A glutamate on a loop of the target sits at the heart of this site, held by a run of hydrogen bonds from the binder's backbone. The target is gamma-glutamylcyclotransferase from a Vulcanimicrobiota bacterium, and the binder is a 121-residue nanobody.

Target sequence: MAASSAAFVDSVFVYGLLKRGFSLHHHMAQGVFAGTATVQGALCSVGQYPGLVEGAGMVRGEVYRFADIAIALEVLDEIEEYDPSNPEQSEFVRRVRPATFDADKRVVQAWCYVYNRDTKGLAPIKPGVWEQPSP

Starting nanobody: EVQLVESGGGLVQAGGSLRLSCAASGRSISSFSVGWFRQAPGKERTFVARIGSIRGSTYYADSVKGRFTISRDNAKNTVYLQMNSLKPEDTAIYYCAALDISGGIVKYAYWGQGTQVTVSS

Computed backbone of the complex, before any changes:
């Protein structure tokens, strides 16, 4: 039915080290890969990892669905080092964003970890995709 | 598994400083978020500080903010707690613990034996 299921978000959009083939991907093992997708915004380089920021572009990533989203978010918050009791001090914060699947253009609401610091001086990552660094 | 050993505790006068060390063996400390906890006599163990494994984010209990600093030295396989402006209320056994998320839940699964800190007035 209606509003209560629309308020429940069990999908997570990842665009960095949690993606397939990246160093932290094993933490997605309890989720089901749902497909590649985009969210509106831009990527910036934040040291050794990307940060999702506001922007008019598109950021490419992957959507995973979790049967127990509350437990999954507790684990992902720890990995992203987001403290929901202290969001102002967190470098990344958790937000819900529409994610558009590449294959069929369907849209789901998904949790994303977005960069929560001043972006002045950060290098942009074009074309909105985080790639494996060369050895 | 990872084994943790605390050191650096002792007797110090109020206003003084101590640095606690949490040395890891068996596995690299770089794989773990590490927390410091303390337990005063007759009380529950309480959170003091933690440091993340990936970004190095630090979080502190309100009672120690501005006085304590947690840090990590992966080359020495050690996490530190620098305690400044110590108060008698800081008297406790201090434990370090490493966070295990491999089972799909968040828990502190690996604990040190503790080191006593005593702050006299």
């Amino acid at each position: 039915m209606a509003a209560s299921s629309a308020a429940f978000v069990d999908s997570v959009f990842v665009y960095g080290l949690l993606k397939r083939g990246f160093s932290l991907h094993h933490h997605m093992a309890q989720g089901v890969f749902a497909g590649t997708a985009t969210v509106q915004g831009a990527l910036c380089s934040v040291g050794q990892y990307p940060g999702l920021v506001e922007g008019a572009g598109m950021v490419r990533g992957e959507v995973y669905r979790f049967a127990d989203i509350a437990i999954a978010l507790e684990v992902l918050d720890e990995i992203e080092e987001y403290d929901p009791s202290n969001p102002e001090q967190s470098e990344f914060v958790r937000r819900v964003r529409p994610a558009t699947f590449d294959a069929d253009k369907r849209v789901v609401q998904a949790w994303c970890y977005v960069y929560n610091r001043d972006t002045k001086g950060l290098a942009p990552i074009k074309p909105g995709v985080w790639e494996q660094p060369s050895p | 598994e990872v084994q943790l050993v605390e050191s650096g505790g002792g007797l110090v006068q109020a206003g003084g400083s101590l640095r606690l060390s949490c040395a890891a063996s068996g596995r690299s400390i770089s794989s773990f978020s590490v927390g410091w906890f303390r337990q005063a006599p007759g009380k529950e163990r309480t959170f003091v500080a933690r440091i993340g494994s990936i970004r190095g984010s630090t979080y502190y209990a309100d009672s120690v903010k501005g006085r304590f600093t947690i840090s990590r030295d992966n080359a020495k396989n050690t996490v530190y707690l620098q305690m400044n402006s110590l108060k008698p209320e800081d008297t406790a056994i201090y434990y370090c613990a490493a966070l295990d998320i491999s089972g799909g839940i968040v828990k502190y699964a690996y604990w040190g034996q503790g080191t006593q800190v005593t702050v006299s007035s």

Every structure and change in binding described here is computed, not measured. Residues are numbered sequentially along each chain, not by an antibody scheme.

That glutamate is Glu81. Around it the target presents the acidic Glu74, Glu78, Glu80, Asp83 and Glu91, along with nonpolar surface from Leu24, Tyr49, Val75, Ile79 and Phe92. In the starting model, the nanobody's CDR2 residues 53 to 57 cradle Glu81, while CDR3 rests against the target's helices. Swaps always refer to the nanobody.

Problem: What does R55G/I105V, one swap in CDR2 and one in CDR3, do to the starting design?

Solution: It comes out far behind in the prediction. The binder's Arg55 lies against the target's Tyr49, Glu81 and Phe92 and forms a salt bridge with Glu80, whereas Ile105 only grazes the target. The new design cannot be placed reliably. Losing the arginine is the likelier cause, though the swaps are not separated.

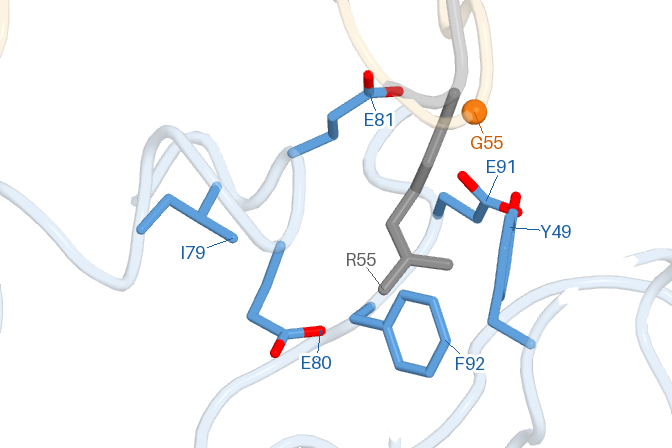
R55G near the target's Tyr49, Glu80, Glu81 and Phe92, with the old side chain in gray, the new residue in orange and target residues in blue. Only one of the repeated predictions is pictured each time, with dashes for its possible hydrogen bonds; the text counts only contacts that most of the models share.

Problem: How does Y59R in CDR2 compare with the starting design?

Solution: It outperforms the start in silico and becomes the best design so far. Tyr59 hydrogen-bonds to the target's Ser90 and Glu81 backbone and rests on Asp83. Arginine keeps only the Asp83 contact, and the binder's Arg50 loses its salt bridge to that residue. The contacts alone do not explain the gain, but positive charge plausibly suits this acidic surface.

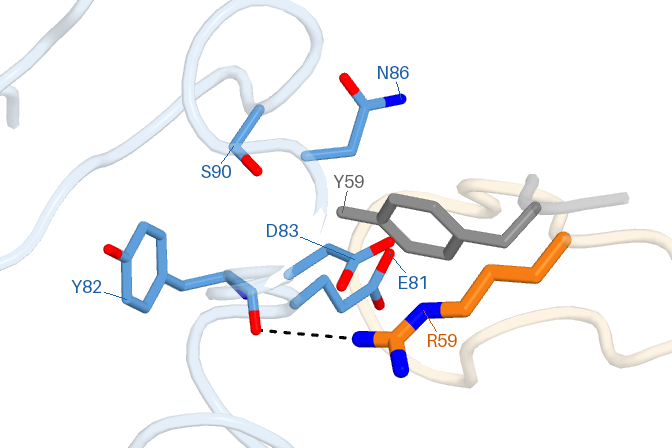
Y59R beside the target's Glu81, Asp83 and Ser90.

Problem: With Arg59 carried forward, what follows from G104S in CDR3?

Solution: The design underperforms in silico. Gly104 brushes the target's Gln30, Ile71 and Val75. Serine brushes only the last two, and the binder's Ile101 loses its hold on Val75. Glycine may permit a loop shape that even a small side chain disturbs.

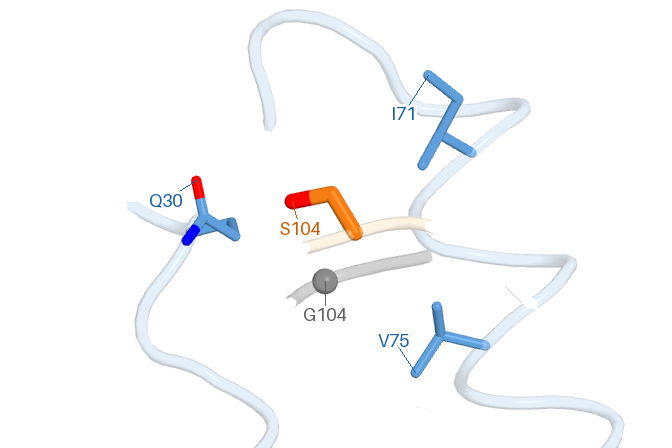
G104S with the target's Gln30, Ile71 and Val75.

Problem: Does F32Y in CDR1 change anything?

Solution: It comes out about level in the prediction and is not kept. Neither ring makes a lasting contact with the target, so the added hydroxyl apparently finds no partner there.

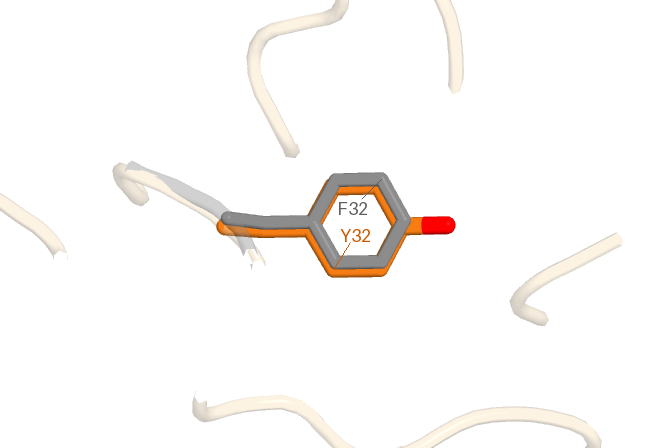
F32Y, with no target residue near enough to draw.

Problem: How do two aromatic swaps in CDR3, L99W/G104F, fare?

Solution: The pair underperforms heavily in silico. Leu99 sits against the target's Glu78, and Gly104 lies lightly by Ile71 and Val75. With both enlarged, the model finds no dependable binding arrangement. Crowding is a reasonable guess, but either ring could be responsible.

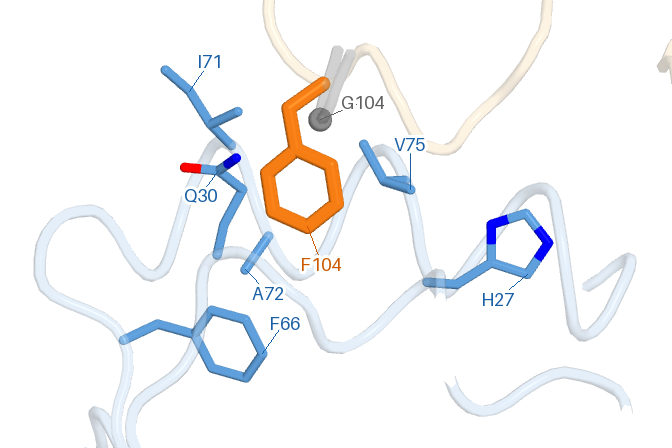
G104F among the target's His27, Gln30, Ile71 and Val75.

Problem: What is the effect of R50K/G56Q in CDR2?

Solution: This design comes out ahead in the prediction, and both swaps join Arg59 in the best design so far. Arg50 by now forms a salt bridge with the target's Glu78, which lysine preserves. Gln56 likewise keeps glycine's backbone hydrogen bond to the target's Glu81. These unchanged contacts leave the gain unexplained, and neither swap can be credited alone.

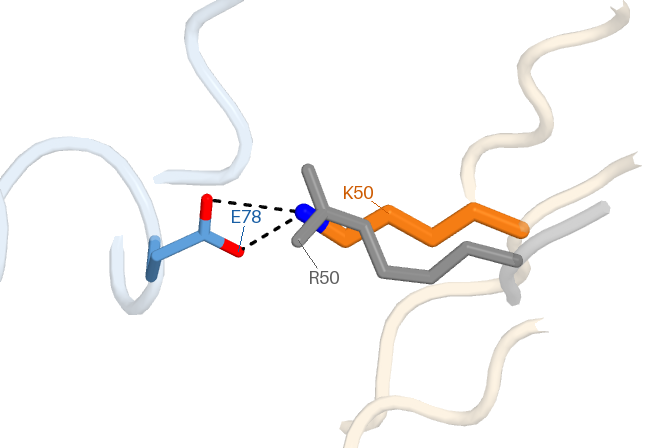
R50K next to the target's Glu78.

Problem: Where does I54P/G104A, spanning CDR2 and CDR3, leave the nanobody?

Solution: Far behind in the prediction. Ile54 nestles against the target's Leu24, Tyr49 and Ile79 and bonds through its backbone to Glu81. Proline, which has no backbone NH to donate, merely skims Ile79 and Glu81, and the binder's Ser53 also loses its bond to Glu81. Ala104 keeps only a faint touch on the target's Ile71, while the binder's Ile101 comes off Val75. Both loops seem disturbed.

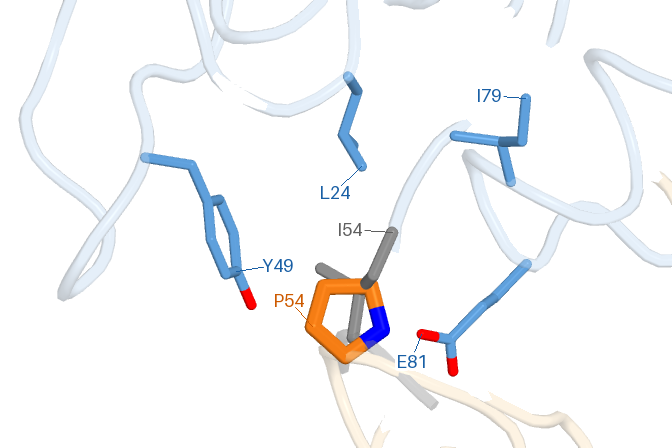
I54P with the target's Leu24, Tyr49, Ile79 and Glu81.

Problem: What happens with R55N in CDR2?

Solution: Asparagine underperforms arginine in silico. It still meets the target's Tyr49 and Glu81 and adds a hydrogen bond to Glu91, but it gives up Phe92 and every contact with Glu80, including the salt bridge. The position appears to need arginine's reach and charge.

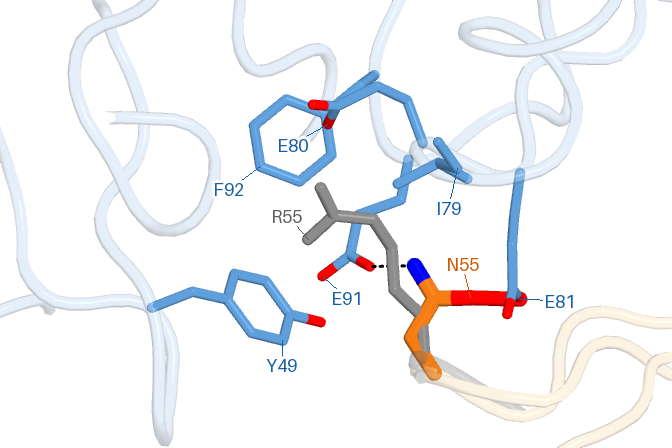
R55N among the target's Tyr49, Glu80, Glu91 and Phe92.

Problem: How does R59K, which trades one positive CDR2 side chain for another, compare?

Solution: The prediction puts the two roughly even, so Arg59 stays. In the best design so far, arginine forms a salt bridge with the target's Asp83 and a hydrogen bond to the Tyr82 backbone. Lysine keeps the bridge without that bond. Elsewhere, the binder's Ser33 gains a hydrogen bond to Glu78, while its Ile54 and Val106 lose some packing. The shared charge may be what matters most.

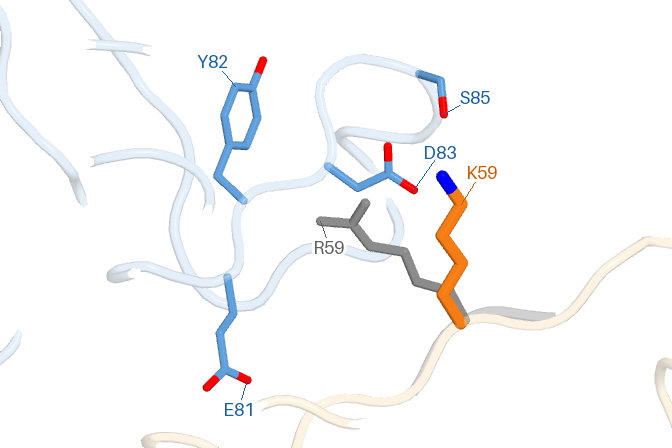
R59K beside the target's Tyr82 and Asp83.

Problem: What comes of S33L in CDR1?

Solution: It comes out behind in the prediction. Ser33 has no consistent contact in the best design so far, and leucine only just reaches the target's Glu78. The binder's Ile54 also slips off the target's Ile79. A greasy side chain probably has little to offer beside a carboxylate.

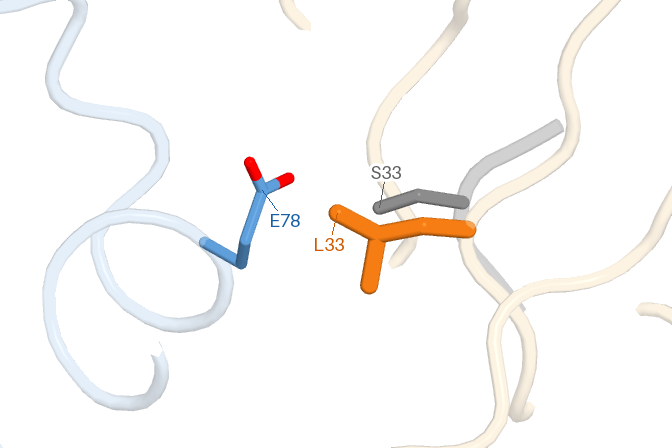
S33L near the target's Glu78.

Problem: How does the design respond to S57D/R59M in CDR2?

Solution: It underperforms by a wide margin in silico. Ser57 hydrogen-bonds to the target's Glu81 through both backbone and hydroxyl. Aspartate retains the backbone bond but puts negative charge close to Glu81 and Glu91. Met59 still leans on the target's Asp83, without the salt bridge or the bond to Tyr82. Both swaps make the binder more negative against an acidic surface, and both may contribute.

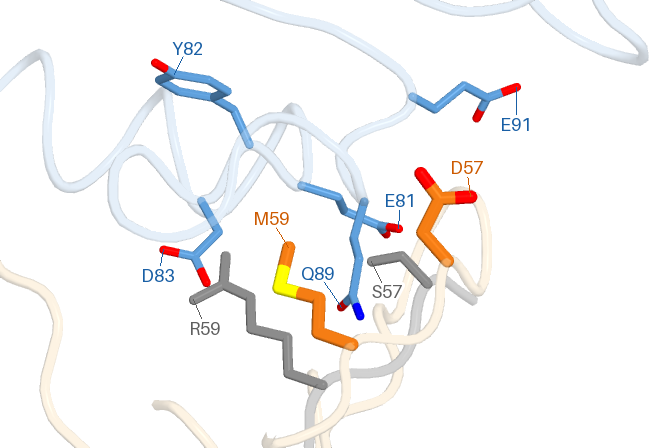
S57D/R59M with the target's Glu81, Tyr82, Asp83 and Glu91.

Problem: What about S33D/S57N, across CDR1 and CDR2?

Solution: The prediction places it behind the best design so far. Where Ser33 has no regular partner, aspartate brings like charge near the target's Glu78 and Glu81. Asn57 keeps serine's bonds to Glu81 and adds one to Glu91, yet the binder's Arg59 loses its salt bridge with Asp83. This design alone cannot divide the cost between the swaps.

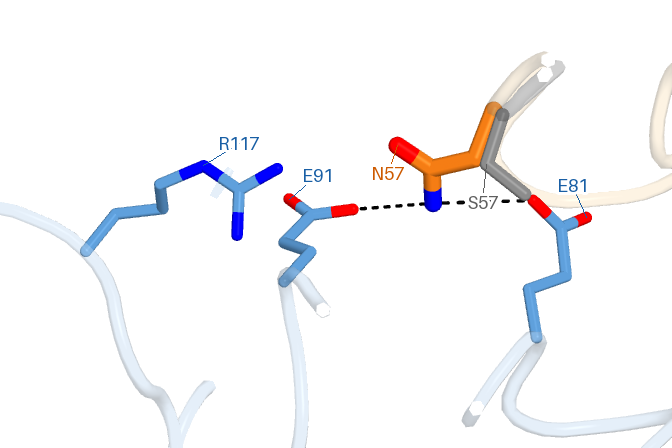
S57N near the target's Glu81 and Glu91.

Problem: And what does S33D do by itself?

Solution: It also underperforms in silico. Asp33 again sits near the target's Glu78 and Glu81, and no other contact changes. This swap is therefore enough to set the design back, most likely through charge repulsion.

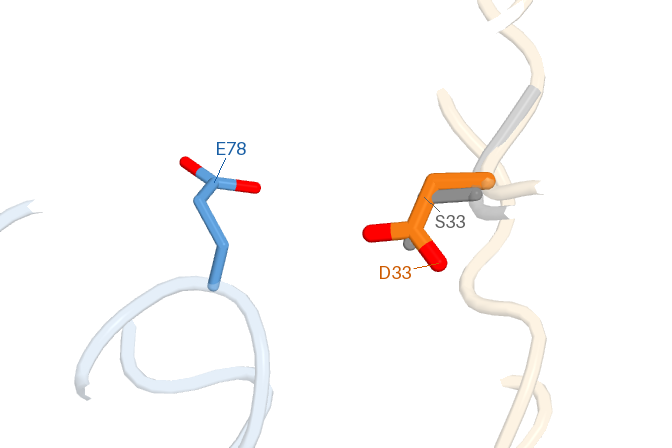
S33D beside the target's Glu78.

Problem: How do two tyrosines in CDR3, L99Y/I101Y, perform?

Solution: They come out far behind in the prediction. Tyr99 hardly meets the target's Glu78, on which leucine rests. Tyr101 keeps isoleucine's contacts with the target's His27 and Ile79 but exchanges Val75 for Glu78, and the binder's Ile54 parts from Ile79. Smaller aliphatic side chains may fit these helices better, though neither swap is tested alone.

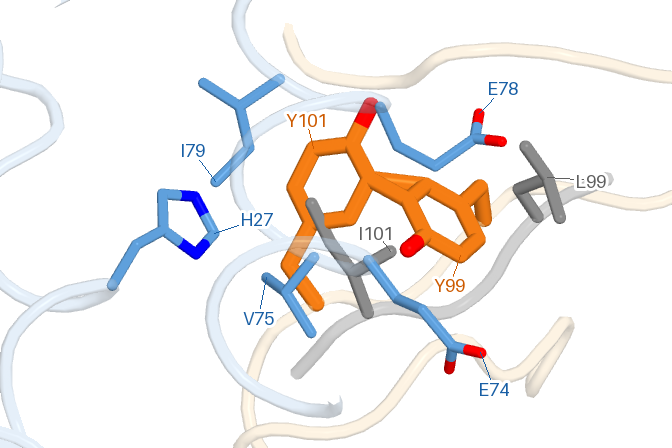
L99Y/I101Y against the target's His27, Val75, Glu78 and Ile79.

Problem: What results from S53T/L99F, in CDR2 and CDR3?

Solution: In silico, this design underperforms severely. Ser53 ordinarily bonds through its backbone to the target's Glu81, and Leu99 contacts Glu78. The altered complex is too uncertain for new contacts to be read. Every design with an aromatic residue at 99 has fared badly, but each carries a second swap, and here threonine's branch could also strain CDR2.

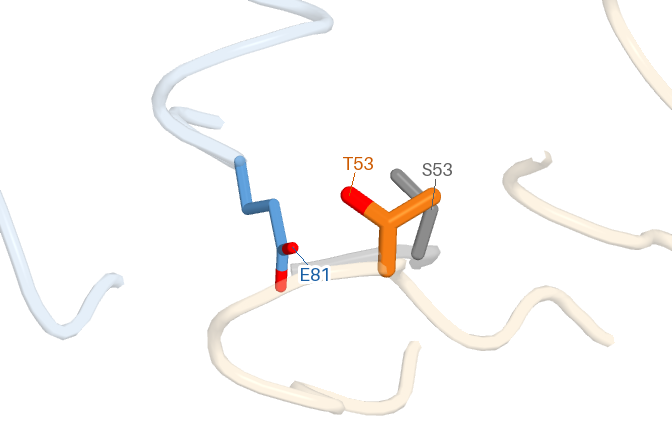
S53T next to the target's Glu81.

Problem: Does V106F in CDR3 help or hurt?

Solution: It falls far behind in the prediction. Val106 lies across the target's Glu74, Val75 and Glu78, and phenylalanine keeps the glutamates but loses Val75. New polar contacts from the binder's Ser33 and Arg55 do not make up the difference. The ring is probably too large to settle where valine does.

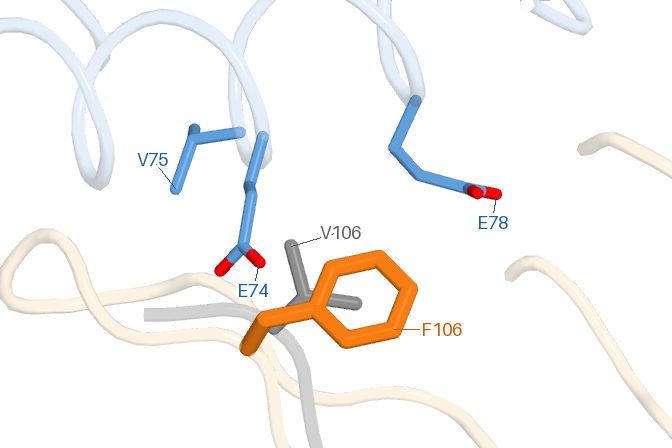
V106F with the target's Glu74, Val75 and Glu78.

Problem: What does I54L, which shifts a side-chain branch in CDR2, bring?

Solution: Leucine outperforms isoleucine in silico and is carried forward. It keeps the backbone bond to the target's Glu81 and the packing against Leu24 and Tyr49, while dropping Ile79. No new contact explains the gain. Branching farther from the backbone may let the loop sit more comfortably.

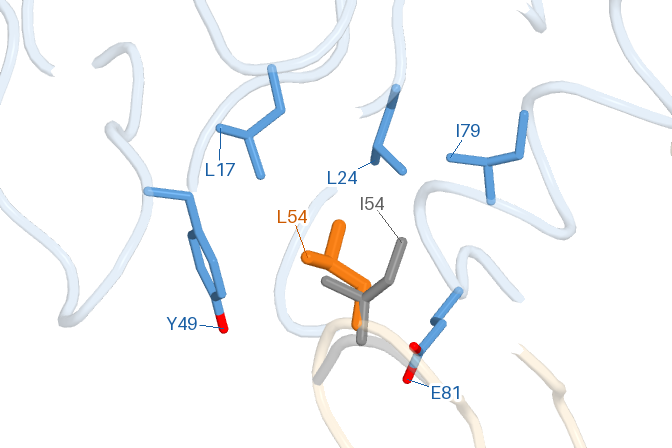
I54L among the target's Leu24, Tyr49, Ile79 and Glu81.

Problem: How does G52S/S57T in CDR2 turn out?

Solution: It comes out far behind the best design so far in the prediction. Gly52 scarcely reaches the target's Glu81, whereas serine presses against it and forms a hydrogen bond. Thr57 keeps a side-chain bond to Glu81, but binder positions 53, 54 and 57 lose their backbone bonds to it, and Leu54 leaves the target's Tyr49. Although the binder's Arg55 gains polar contacts, the added bulk of one or both swaps seems to unseat the glutamate.

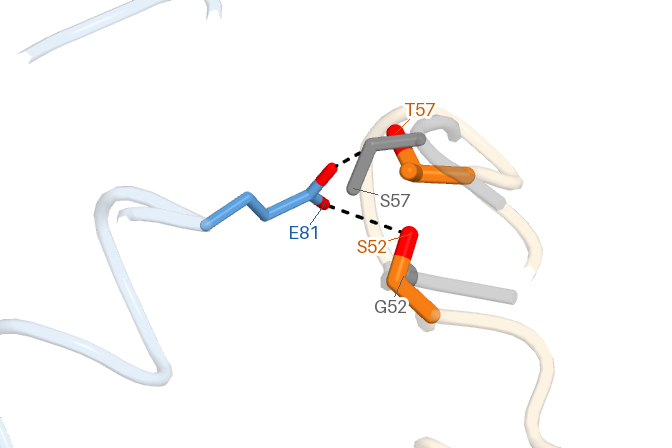
G52S/S57T around the target's Glu81.

The best design overall carries R50K/I54L/G56Q/Y59R. It comes out far ahead of the start in the prediction, and its interface is modelled with moderate confidence.

Final nanobody: EVQLVESGGGLVQAGGSLRLSCAASGRSISSFSVGWFRQAPGKERTFVAKIGSLRQSTRYADSVKGRFTISRDNAKNTVYLQMNSLKPEDTAIYYCAALDISGGIVKYAYWGQGTQVTVSS

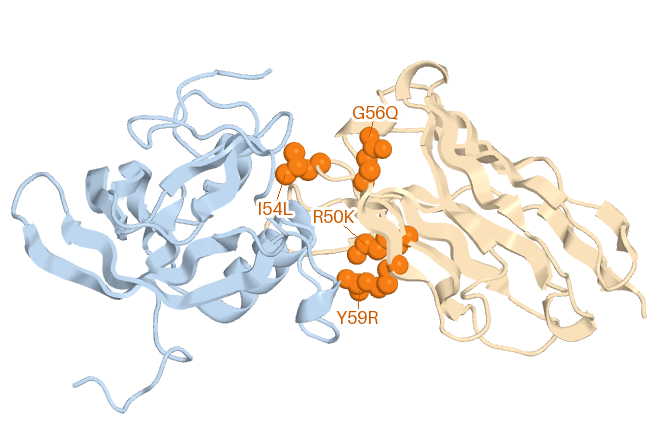
The whole final complex, with the target in pale blue, the binder in pale orange and the side chains that differ from the start as orange spheres.

The predictions favor a binder whose backbone at positions 53 to 57 closes around the target's Glu81, with small Gly52 and Ser57 leaving it room. Within that loop, they prefer leucine at 54, against the target's Leu24 and Tyr49, and arginine at 55, reaching Glu80 and Phe92. They also favor positive charge nearby: arginine or lysine at 59 for the target's Asp83, and lysine at 50 for Glu78, tested only together with Gln56. In CDR3, the aliphatic Leu99, Ile101 and Val106 cover the target's His27, Val75, Glu78 and Ile79, and position 104 does best as glycine.

The same predictions argue against acidic residues at binder position 33 and probably 57, leucine at 33, a shorter side chain at 55 and phenylalanine at 106. On the weaker evidence of paired swaps, they also discourage aromatic rings at 99, 101 and 104, proline at 54, and extra bulk at 52, 53 or 57, where the loop encloses the target's glutamate.